# Designing a minibinder against a Hymenobacter DUF1735 protein

The target was a DUF1735 domain-containing protein from Hymenobacter, and the sequence used may represent only one of its domains.

Target sequence: MRTLFYSLRLAGLLAVAAGAVSSCLNPPDYSTTPSIDNAQLTSTRLGTGGARRDSMVVSVTYQDGNGDLGLSDADIAGPFASNPKNYFLQPQLKNATTGVFADFTTSTIPLGQYNGRYPRITADGTKEAPVKGTLQYGQAFLLGSPFRPGQEVRFVVSIQDRALNRSNVVTTNSIIIP

The site centred on a target strand running from K132 to A140. It also included the aromatic residues Y62, Y87 and Y118, a loop carrying P119 and I121, and a leucine-rich stretch near the N-terminus.

Starting binder, 65 residues: QSFIMELFLEEIEEEYPDIEIEYLSDNIVVVYFPDGKVVVFAFDDQGNDNYMILIDDDFDPSKLQ

Co-folded model of the target and the binder:
């Protein structure tokens, strides 16, 4: 119990510090189709002994001209019940023989396993307006599962707005699992 | 509210005592920092060890009328 909270505590503090550092004052130049850029993968080994985890954070910057990003709990309970996910995340591993990255799947980890939902920033019914910012996905992975030491991993990312427009696809840097 | 979220927010409040917290749901909170930054945390509602963070860089209050 304390070990799990220790891992979440450290990951949370790192994510808040990293996410809060930068602000850009440039005026927004938006399209109604969302776009993402600056895909980055970081990994930090946290904890001690058998509680050690790799805390991985995938970060992108986003823009959307009409601000229709995010899904609330009300959205997924109602009009978006058939489309409850708006964050598409796919790990890829480098084949050590060919040097080519391929989608990572196993018998228990299918395509789409890491897809998720980011929420609306504002309450339901708020007037739509241009938005820009940073979206981060954080997860702690047990050492050796699903990624093993020596594997080279990267992530492919895209997002979707409430009109179901998909963004461009971006790919993070890779890391070697220590 | 999830137990993981409560521990996470307690640690953030201890580290950043001047923040304001707004709960949008049992799993989603908005944190307002004193410098004007807004951060949204969306915790997994099934107990998985993952989360999403949204940081809005360009909120313009004059456009709210």
């Amino acid at each position: 119990m304390r070990t799990l909270f220790y891992s979440l505590r450290l990951a949370g503090l790192l994510a808040v510090a990293a996410g809060a550092v930068s602000s850009c004052l440039n005026p927004p130049d938006y399209s109604t189709t969302p776009s993402i850029d600056n895909a980055q993968l970081t990994s930090t080994r946290l904890g001690t002994g058998g509680a050690r985890r790799d805390s991985m954070v995938v970060s992108v910057t986003y823009q959307d001209g009409n601000g229709d990003l995010g899904l609330s709990d009300a959205d997924i309970a109602g009009p978006f019940a058939s489309n409850p996910k708006n964050y598409f995340l796919q790990p890829q591993l480098k084949n050590a023989t060919t040097g080519v990255f391929a989608d990572f799947t196993t018998s228990t980890i299918p395509l789409g396993q890491y897809n998720g939902r980011y929420p609306r920033i504002t309450a339901d019914g708020t007037k739509e307006a241009p938005v820009k910012g940073t979206l981060q996905y954080g997860q702690a992975f047990l050492l050796g599962s699903p990624f093993r030491p020596g594997q080279e991993v990267r992530f492919v990312v895209s997002i979707q707005d409430r009109a179901l427009n998909r963004s461009n696809v971006v790919t993070t840097n890779s890391i070697i699992i220590p | 509210q999830s137990f993981i979220m409560e521990l996470f927010l307690e640690e953030i409040e201890e580290e950043y005592p001047d923040i304001e917290i707004e709960y949008l749901s049992d799993n989603i909170v908005v944190v307002y920092f004193p410098d004007g930054k807004v951060v949204v945390f969306a915790f997994d509602d099934q107990g998985n060890d993952n989360y999403m963070i949204l940081i809005d860089d360009d909120f313009d209050p004059s456009k709210l009328q």

The binder's fourth strand paired with the target strand through backbone hydrogen bonds, while its helix lay against the target's N-terminal stretch. All structures and effects on binding described here came from calculation, not experiment. Every mutation was in the binder, and each mutant was compared with the parent sequence, meaning the best design up to that point.

## The binder's loops and the paired strand

F59→M was predicted to be advantageous. In the binder's C-terminal loop, F59 had made no lasting contact, whereas methionine packed against target I121, perhaps because its flexible chain could reach where a rigid ring could not. Binder L64 also settled against that residue, and binder K63 formed a backbone hydrogen bond with target A123. This mutant became the parent sequence.

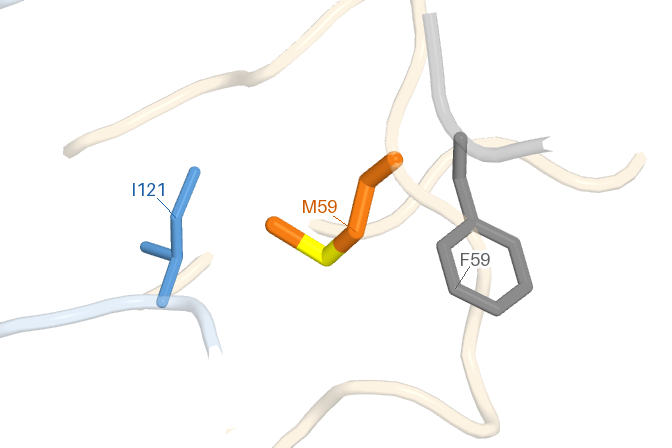
F59→M beside target I121, with the old side chain in gray, the new one in orange and target residues in blue. Only one of the repeated predictions is pictured each time, with dashes for its possible hydrogen bonds; the description keeps to bonds found in a majority of the models.

Y51→N made binding far less likely, by the model, and was discarded. On the fourth strand, Y51 had hydrogen-bonded to target G138 through its backbone and packed against it. The mutant could not be placed reliably. Asparagine offers the same backbone groups, so the loss probably reflected its small polar side chain, which covers less surface and favors strands less.

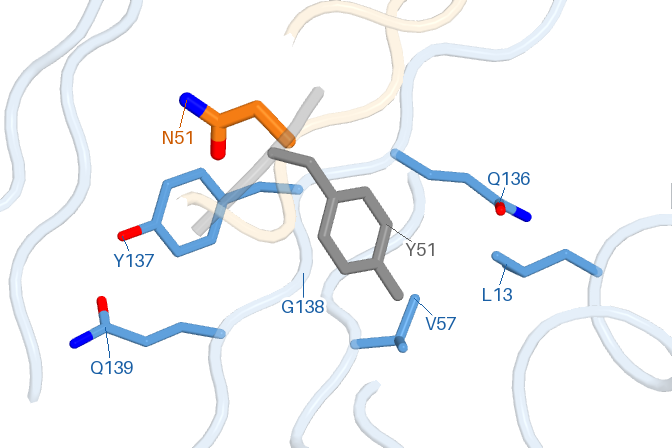
Y51→N laid onto the parent's pose, near target Q136, Y137, G138 and Q139.

The pair E11→N/L64→I was predicted to be damaging and was not kept. E11, in the helix, had rested on target L10, and L64 on target I121. With no dependable structure for the mutant, the loss could not be assigned to either mutation.

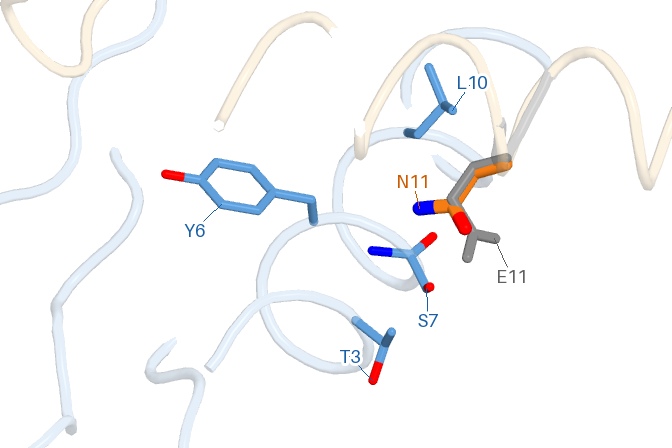
E11→N laid onto the parent's pose, near target Y6, S7 and L10.

The model tolerated Q65→R, which left the parent sequence in place. The terminal glutamine had packed against target A123, while arginine only grazed it, suggesting that this contact contributed little.

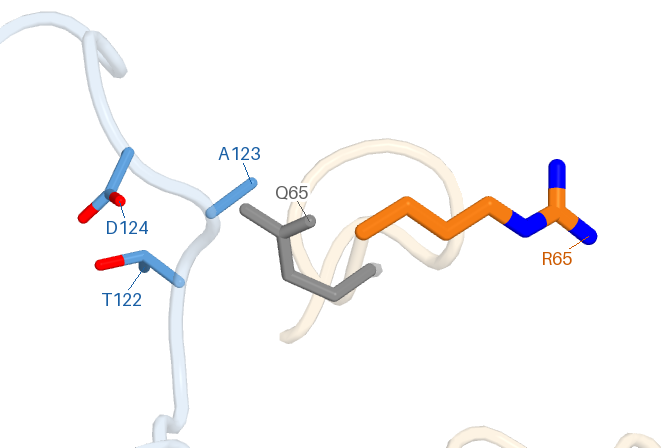
Q65→R near target T122, A123 and D124.

For N27→R, the prediction was severe damage, and the mutation was rejected. This loop residue had no persistent contact with the target, and the mutant's placement was uncertain, so contacts did not explain the result. Asparagine often supports tight turns, and the binder's own fold may have suffered.

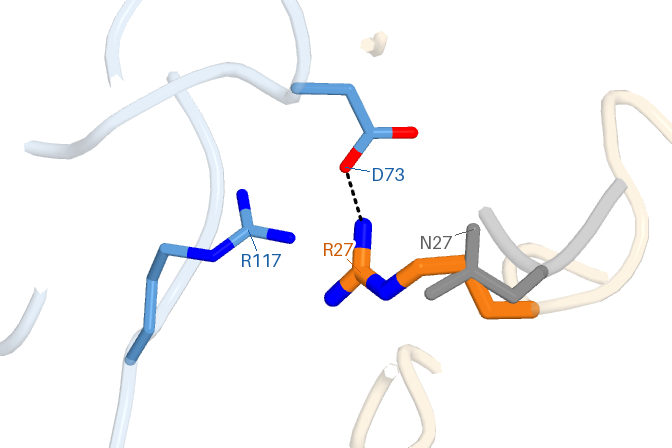
N27→R near target D73 and R117.

Y16→F/N50→Q/M52→I was less likely to bind, by the model, and was also set aside. Y16 had made no regular contact, but on the fourth strand N50 had packed against target Y137 and Q139, and M52 against target Y87, Y118, L135 and Y137. A shorter, branched isoleucine might fit that aromatic cluster poorly, although the mutant's structure was unreliable and no mutation was tested alone.

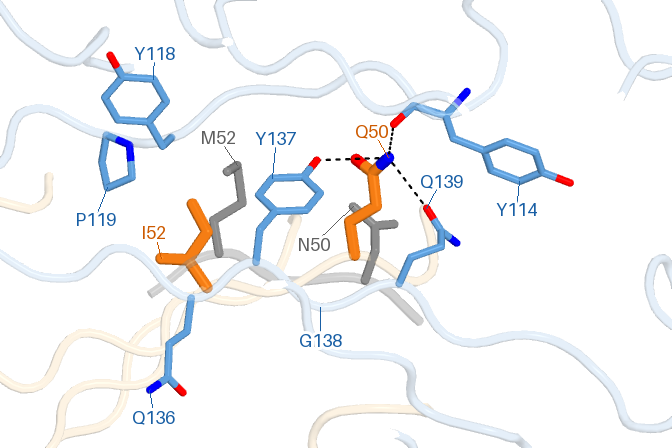
N50→Q and M52→I near target Y118, Y137, G138 and Q139.

## The fourth strand and the helix

I4→F/L54→M was predicted to be advantageous and became the parent sequence. Helix position 4 lacked a stable contact both before and afterwards. On the fourth strand, L54 had packed against target Y62, I121 and L135, and methionine exchanged the L135 contact for one with target Y118. Its flexible, sulfur-containing chain may have suited the tyrosines, but the two mutations were not separated. The gain came even though binder K63 and L64 lost their contacts with the target loop.

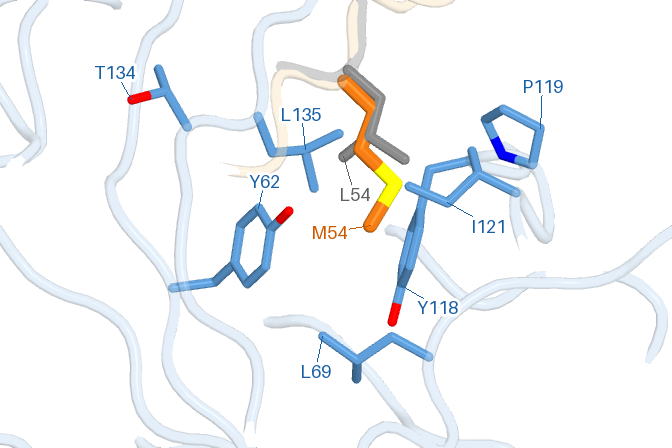
L54→M among target Y62, L69, Y118, I121 and L135.

The model found E15→A/Y51→H/Q65→E highly damaging, and it was dropped. E15 had packed against target L13, Y51 had lain on target G138, and Q65 had only brushed target A123. No trustworthy complex emerged. The earlier loss with Y51→N made position 51 a suspect, since histidine is also smaller and more polar than tyrosine, but the other mutations could have contributed.

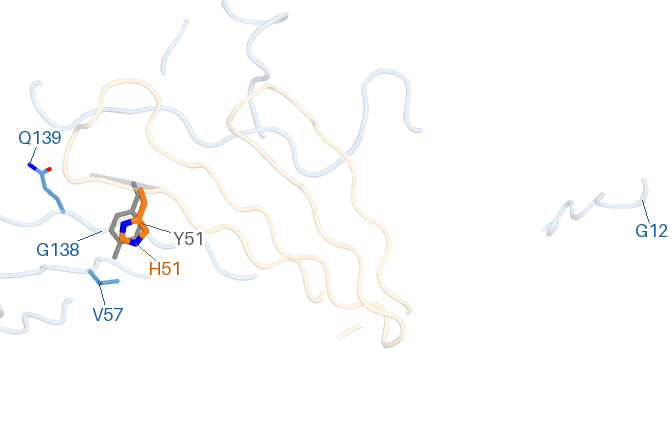
Y51→H near target V57, G138 and Q139.

D49→E made binding less likely, by the model, and was not adopted. In the loop before the fourth strand, aspartate had only skimmed target G138, Q139 and A140. The longer glutamate formed a salt bridge with target R53 and a backbone hydrogen bond with target A140, while binder K63 and L64 regained their contacts. These apparently helpful additions did not explain the outcome.

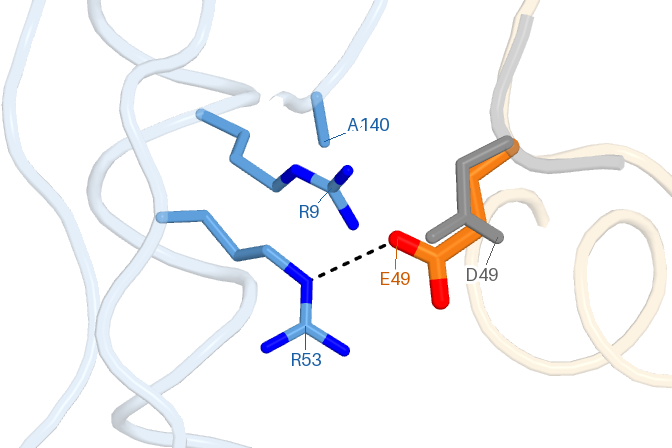
D49→E near target R53 and A140.

I53→F was likewise predicted to be damaging, so isoleucine stayed. Phenylalanine preserved the backbone hydrogen bond with target Q136 and added packing against it. The binder shifted, forming hydrogen bonds from its Y51 to target Q136 and from its I55 backbone to target Y62. The bulky ring may have imposed a poorer overall fit, despite the extra contacts.

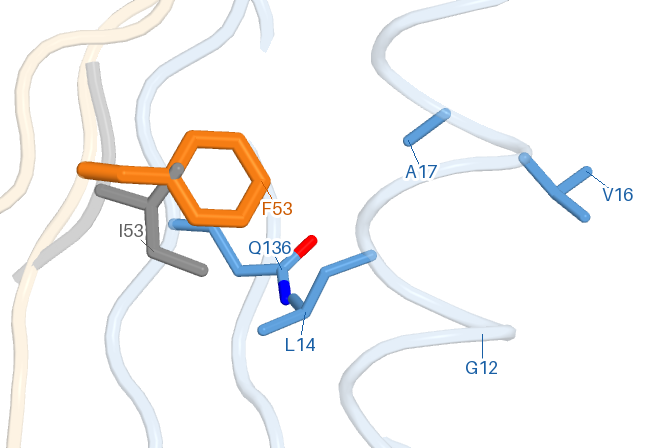
I53→F near target L14, V16 and Q136.

On its own, E11→N was predicted to be tolerated, and the parent sequence was unchanged. Glutamate had packed against target S7 and hydrogen-bonded to its backbone. The shorter asparagine lost both interactions, while the binder's tail gained contacts with target T122 and A123. This cast some suspicion on L64→I in the earlier pair, although the parent sequence had since changed.

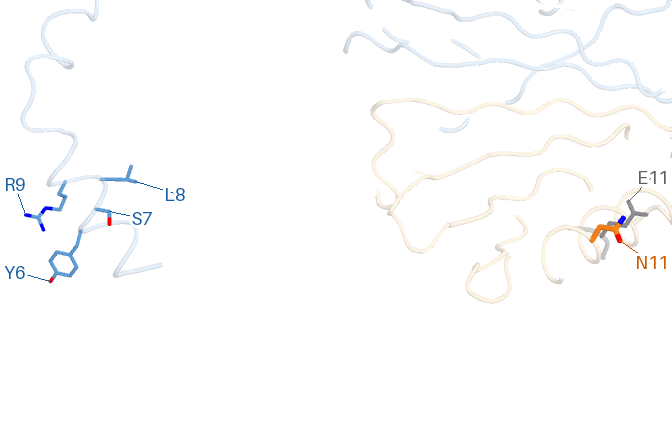
E11→N near target Y6, S7, L8 and R9.

## The region around target I121 and K132

K37→Q/D56→F was far more likely to bind, by the model, and became the parent sequence. Position 37, on the third strand, stayed at the fringe of the interface near target V16. At the end of the fourth strand, phenylalanine took over aspartate's packing against target I121. Binder L24 joined that contact, and binder I55 packed against target T134 and hydrogen-bonded through its backbone to target Y62. Replacing a charge beside a hydrophobic residue with a nonpolar ring was the likelier cause, though D56→F was never tested alone.

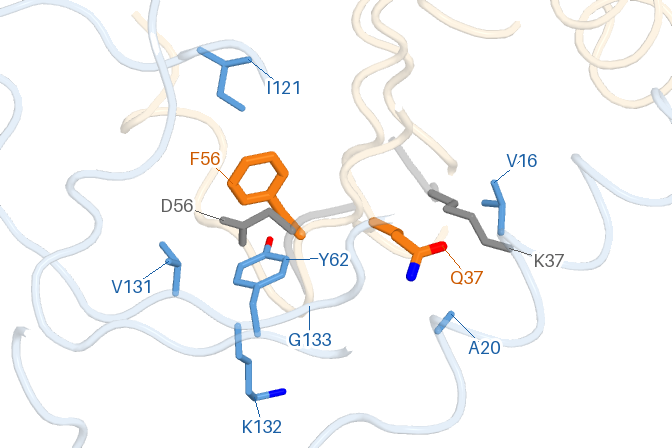
K37→Q and D56→F with target V16, A20, Y62 and I121.

F56→W was predicted to be strongly damaging and was discarded. Tryptophan still packed against target I121 and also reached target T122 and V131. However, binder D58 lost its salt bridge with target K132, and binder K63 left target A129. The larger ring probably exceeded the available space and disturbed the adjoining loop.

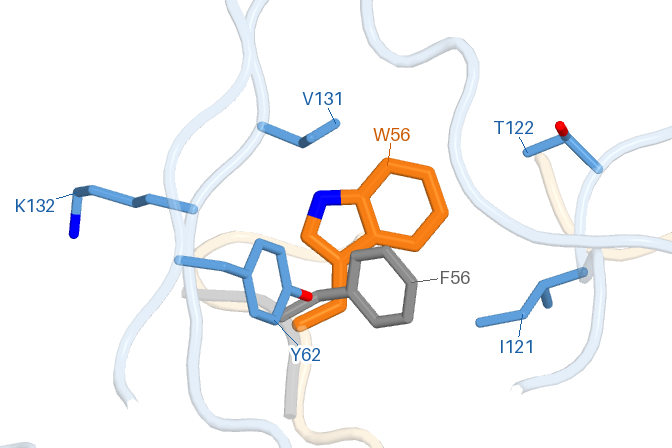
F56→W near target I121, T122, V131 and K132.

D58→N made little predicted difference and was not retained. The loop aspartate's salt bridge with target K132 gave way to hydrogen bonds with the backbone of target P130 and K132. Binder D57 also lost its salt bridge to that lysine. Neutral hydrogen bonds therefore seemed an adequate substitute for charge pairing here.

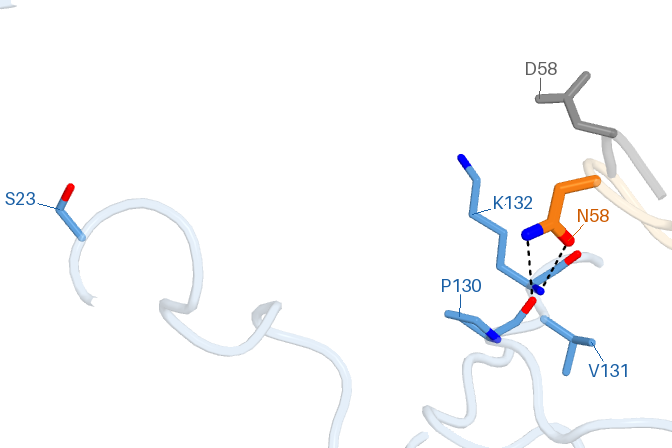
D58→N near target P130, V131 and K132.

## The second strand and the flanks of the interface

V29→A/D49→E/L64→V was predicted to be advantageous and became the parent sequence. Position 29, on the second strand, made no sustained contact in either form, and valine at 64 kept leucine's packing against target I121. E49 preserved the backbone bond to target A140, packed against it and again paired with target R53. The binder shifted, bringing its Y16, M59 and Q65 against target A11, I121 and A123, respectively. Because D49→E alone had been unfavorable in an earlier parent sequence, the gain could not simply be credited to the salt bridge.

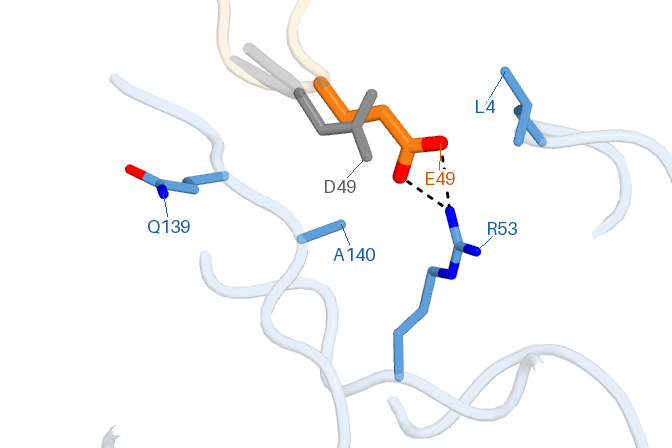
D49→E near target R53, Q139 and A140.

By the model, F4→M/E49→M was much less likely to bind, and it was rejected. F4 had by then come to pack against target L4, a contact methionine did not maintain. M49 lost the interactions with target R53 and A140 and only grazed target Q139. The binder moved, and its Y16, L24 and I28 lost their contacts as well. Either mutation, or both, could have been responsible.

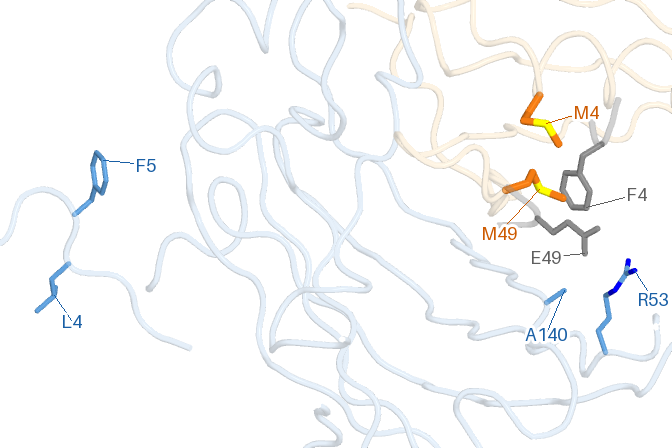
F4→M and E49→M near target L4, F5, R53 and A140.

V30→E was predicted to do heavy damage and was not kept. On the second strand, valine had made only slight contact with target I121. Glutamate packed against target I121 and T122 and hydrogen-bonded to the latter, but the binder shifted, and its Y16, L24 and I28 lost their contacts with target A11, I121 and P119, respectively. Accommodating a charge beside this hydrophobic patch probably cost more than the new bonds returned.

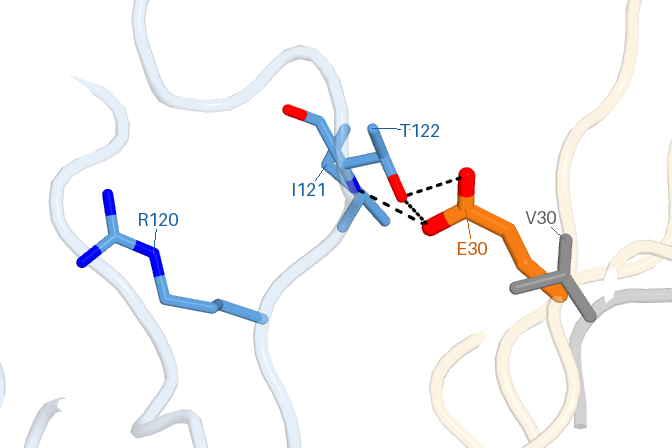
V30→E near target R120, I121 and T122.

The model judged L7→E/D58→N to be tolerated, leaving the parent sequence as it was. In the helix, glutamate gave up leucine's packing against target L4. N58 again hydrogen-bonded to the backbone of target P130 and K132, and binder D57 lost its salt bridge. Since D58→N alone had been neutral, the L7 contact appeared dispensable.

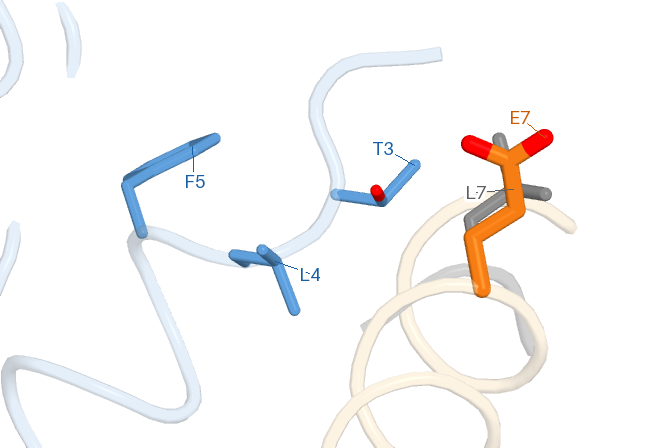
L7→E near target T3, L4 and F5.

## The complete interface

The best design carried I4→F/V29→A/K37→Q/D49→E/L54→M/D56→F/F59→M/L64→V. It was predicted to be far more likely to bind than the starting sequence, and its interface was modelled with confidence.

Final binder: QSFFMELFLEEIEEEYPDIEIEYLSDNIAVVYFPDGQVVVFAFDDQGNENYMIMIFDDMDPSKVQ

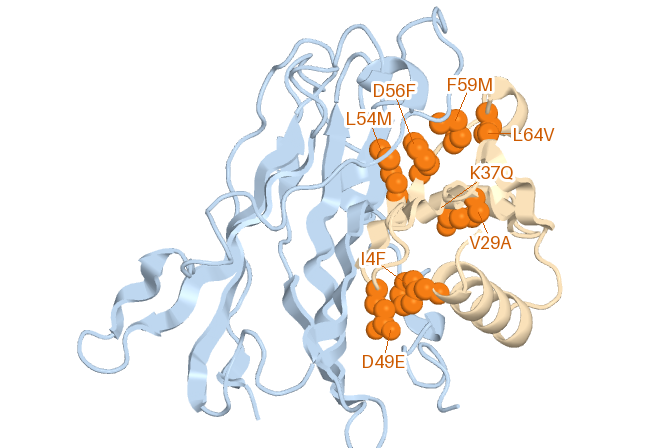
The final complex, with the target in pale blue, the binder in pale orange and side chains that differ from the start as orange spheres.

The predictions favored an interface built on backbone pairing between binder residues 49 to 57 and target K132 to A140. Along this strand they favored tyrosine at 51 over target G138 and isoleucine at 53. Methionines at 52 and 54 fitted against target L135 and the nearby tyrosines, although neither was varied alone.

The other main preference was nonpolar cover for target P119 and I121, supplied by binder L24, I28, V40, A42, F56, M59 and V64. Phenylalanine appeared to be the suitable size at 56, and methionine was preferred to phenylalanine at 59. Glutamate at 49 could pair with target R53, but featured in a gain only alongside other mutations. Binder positions 7, 11, 58 and 65 were more permissive.

The predictions argued against small polar residues at 51, phenylalanine at 53, tryptophan at 56, glutamate at 30 and arginine at 27. Several of these mutations added contacts while shifting the binder or disturbing neighboring interactions, so the model appeared to favor side chains that fitted the existing arrangement over those that merely touched more of the target.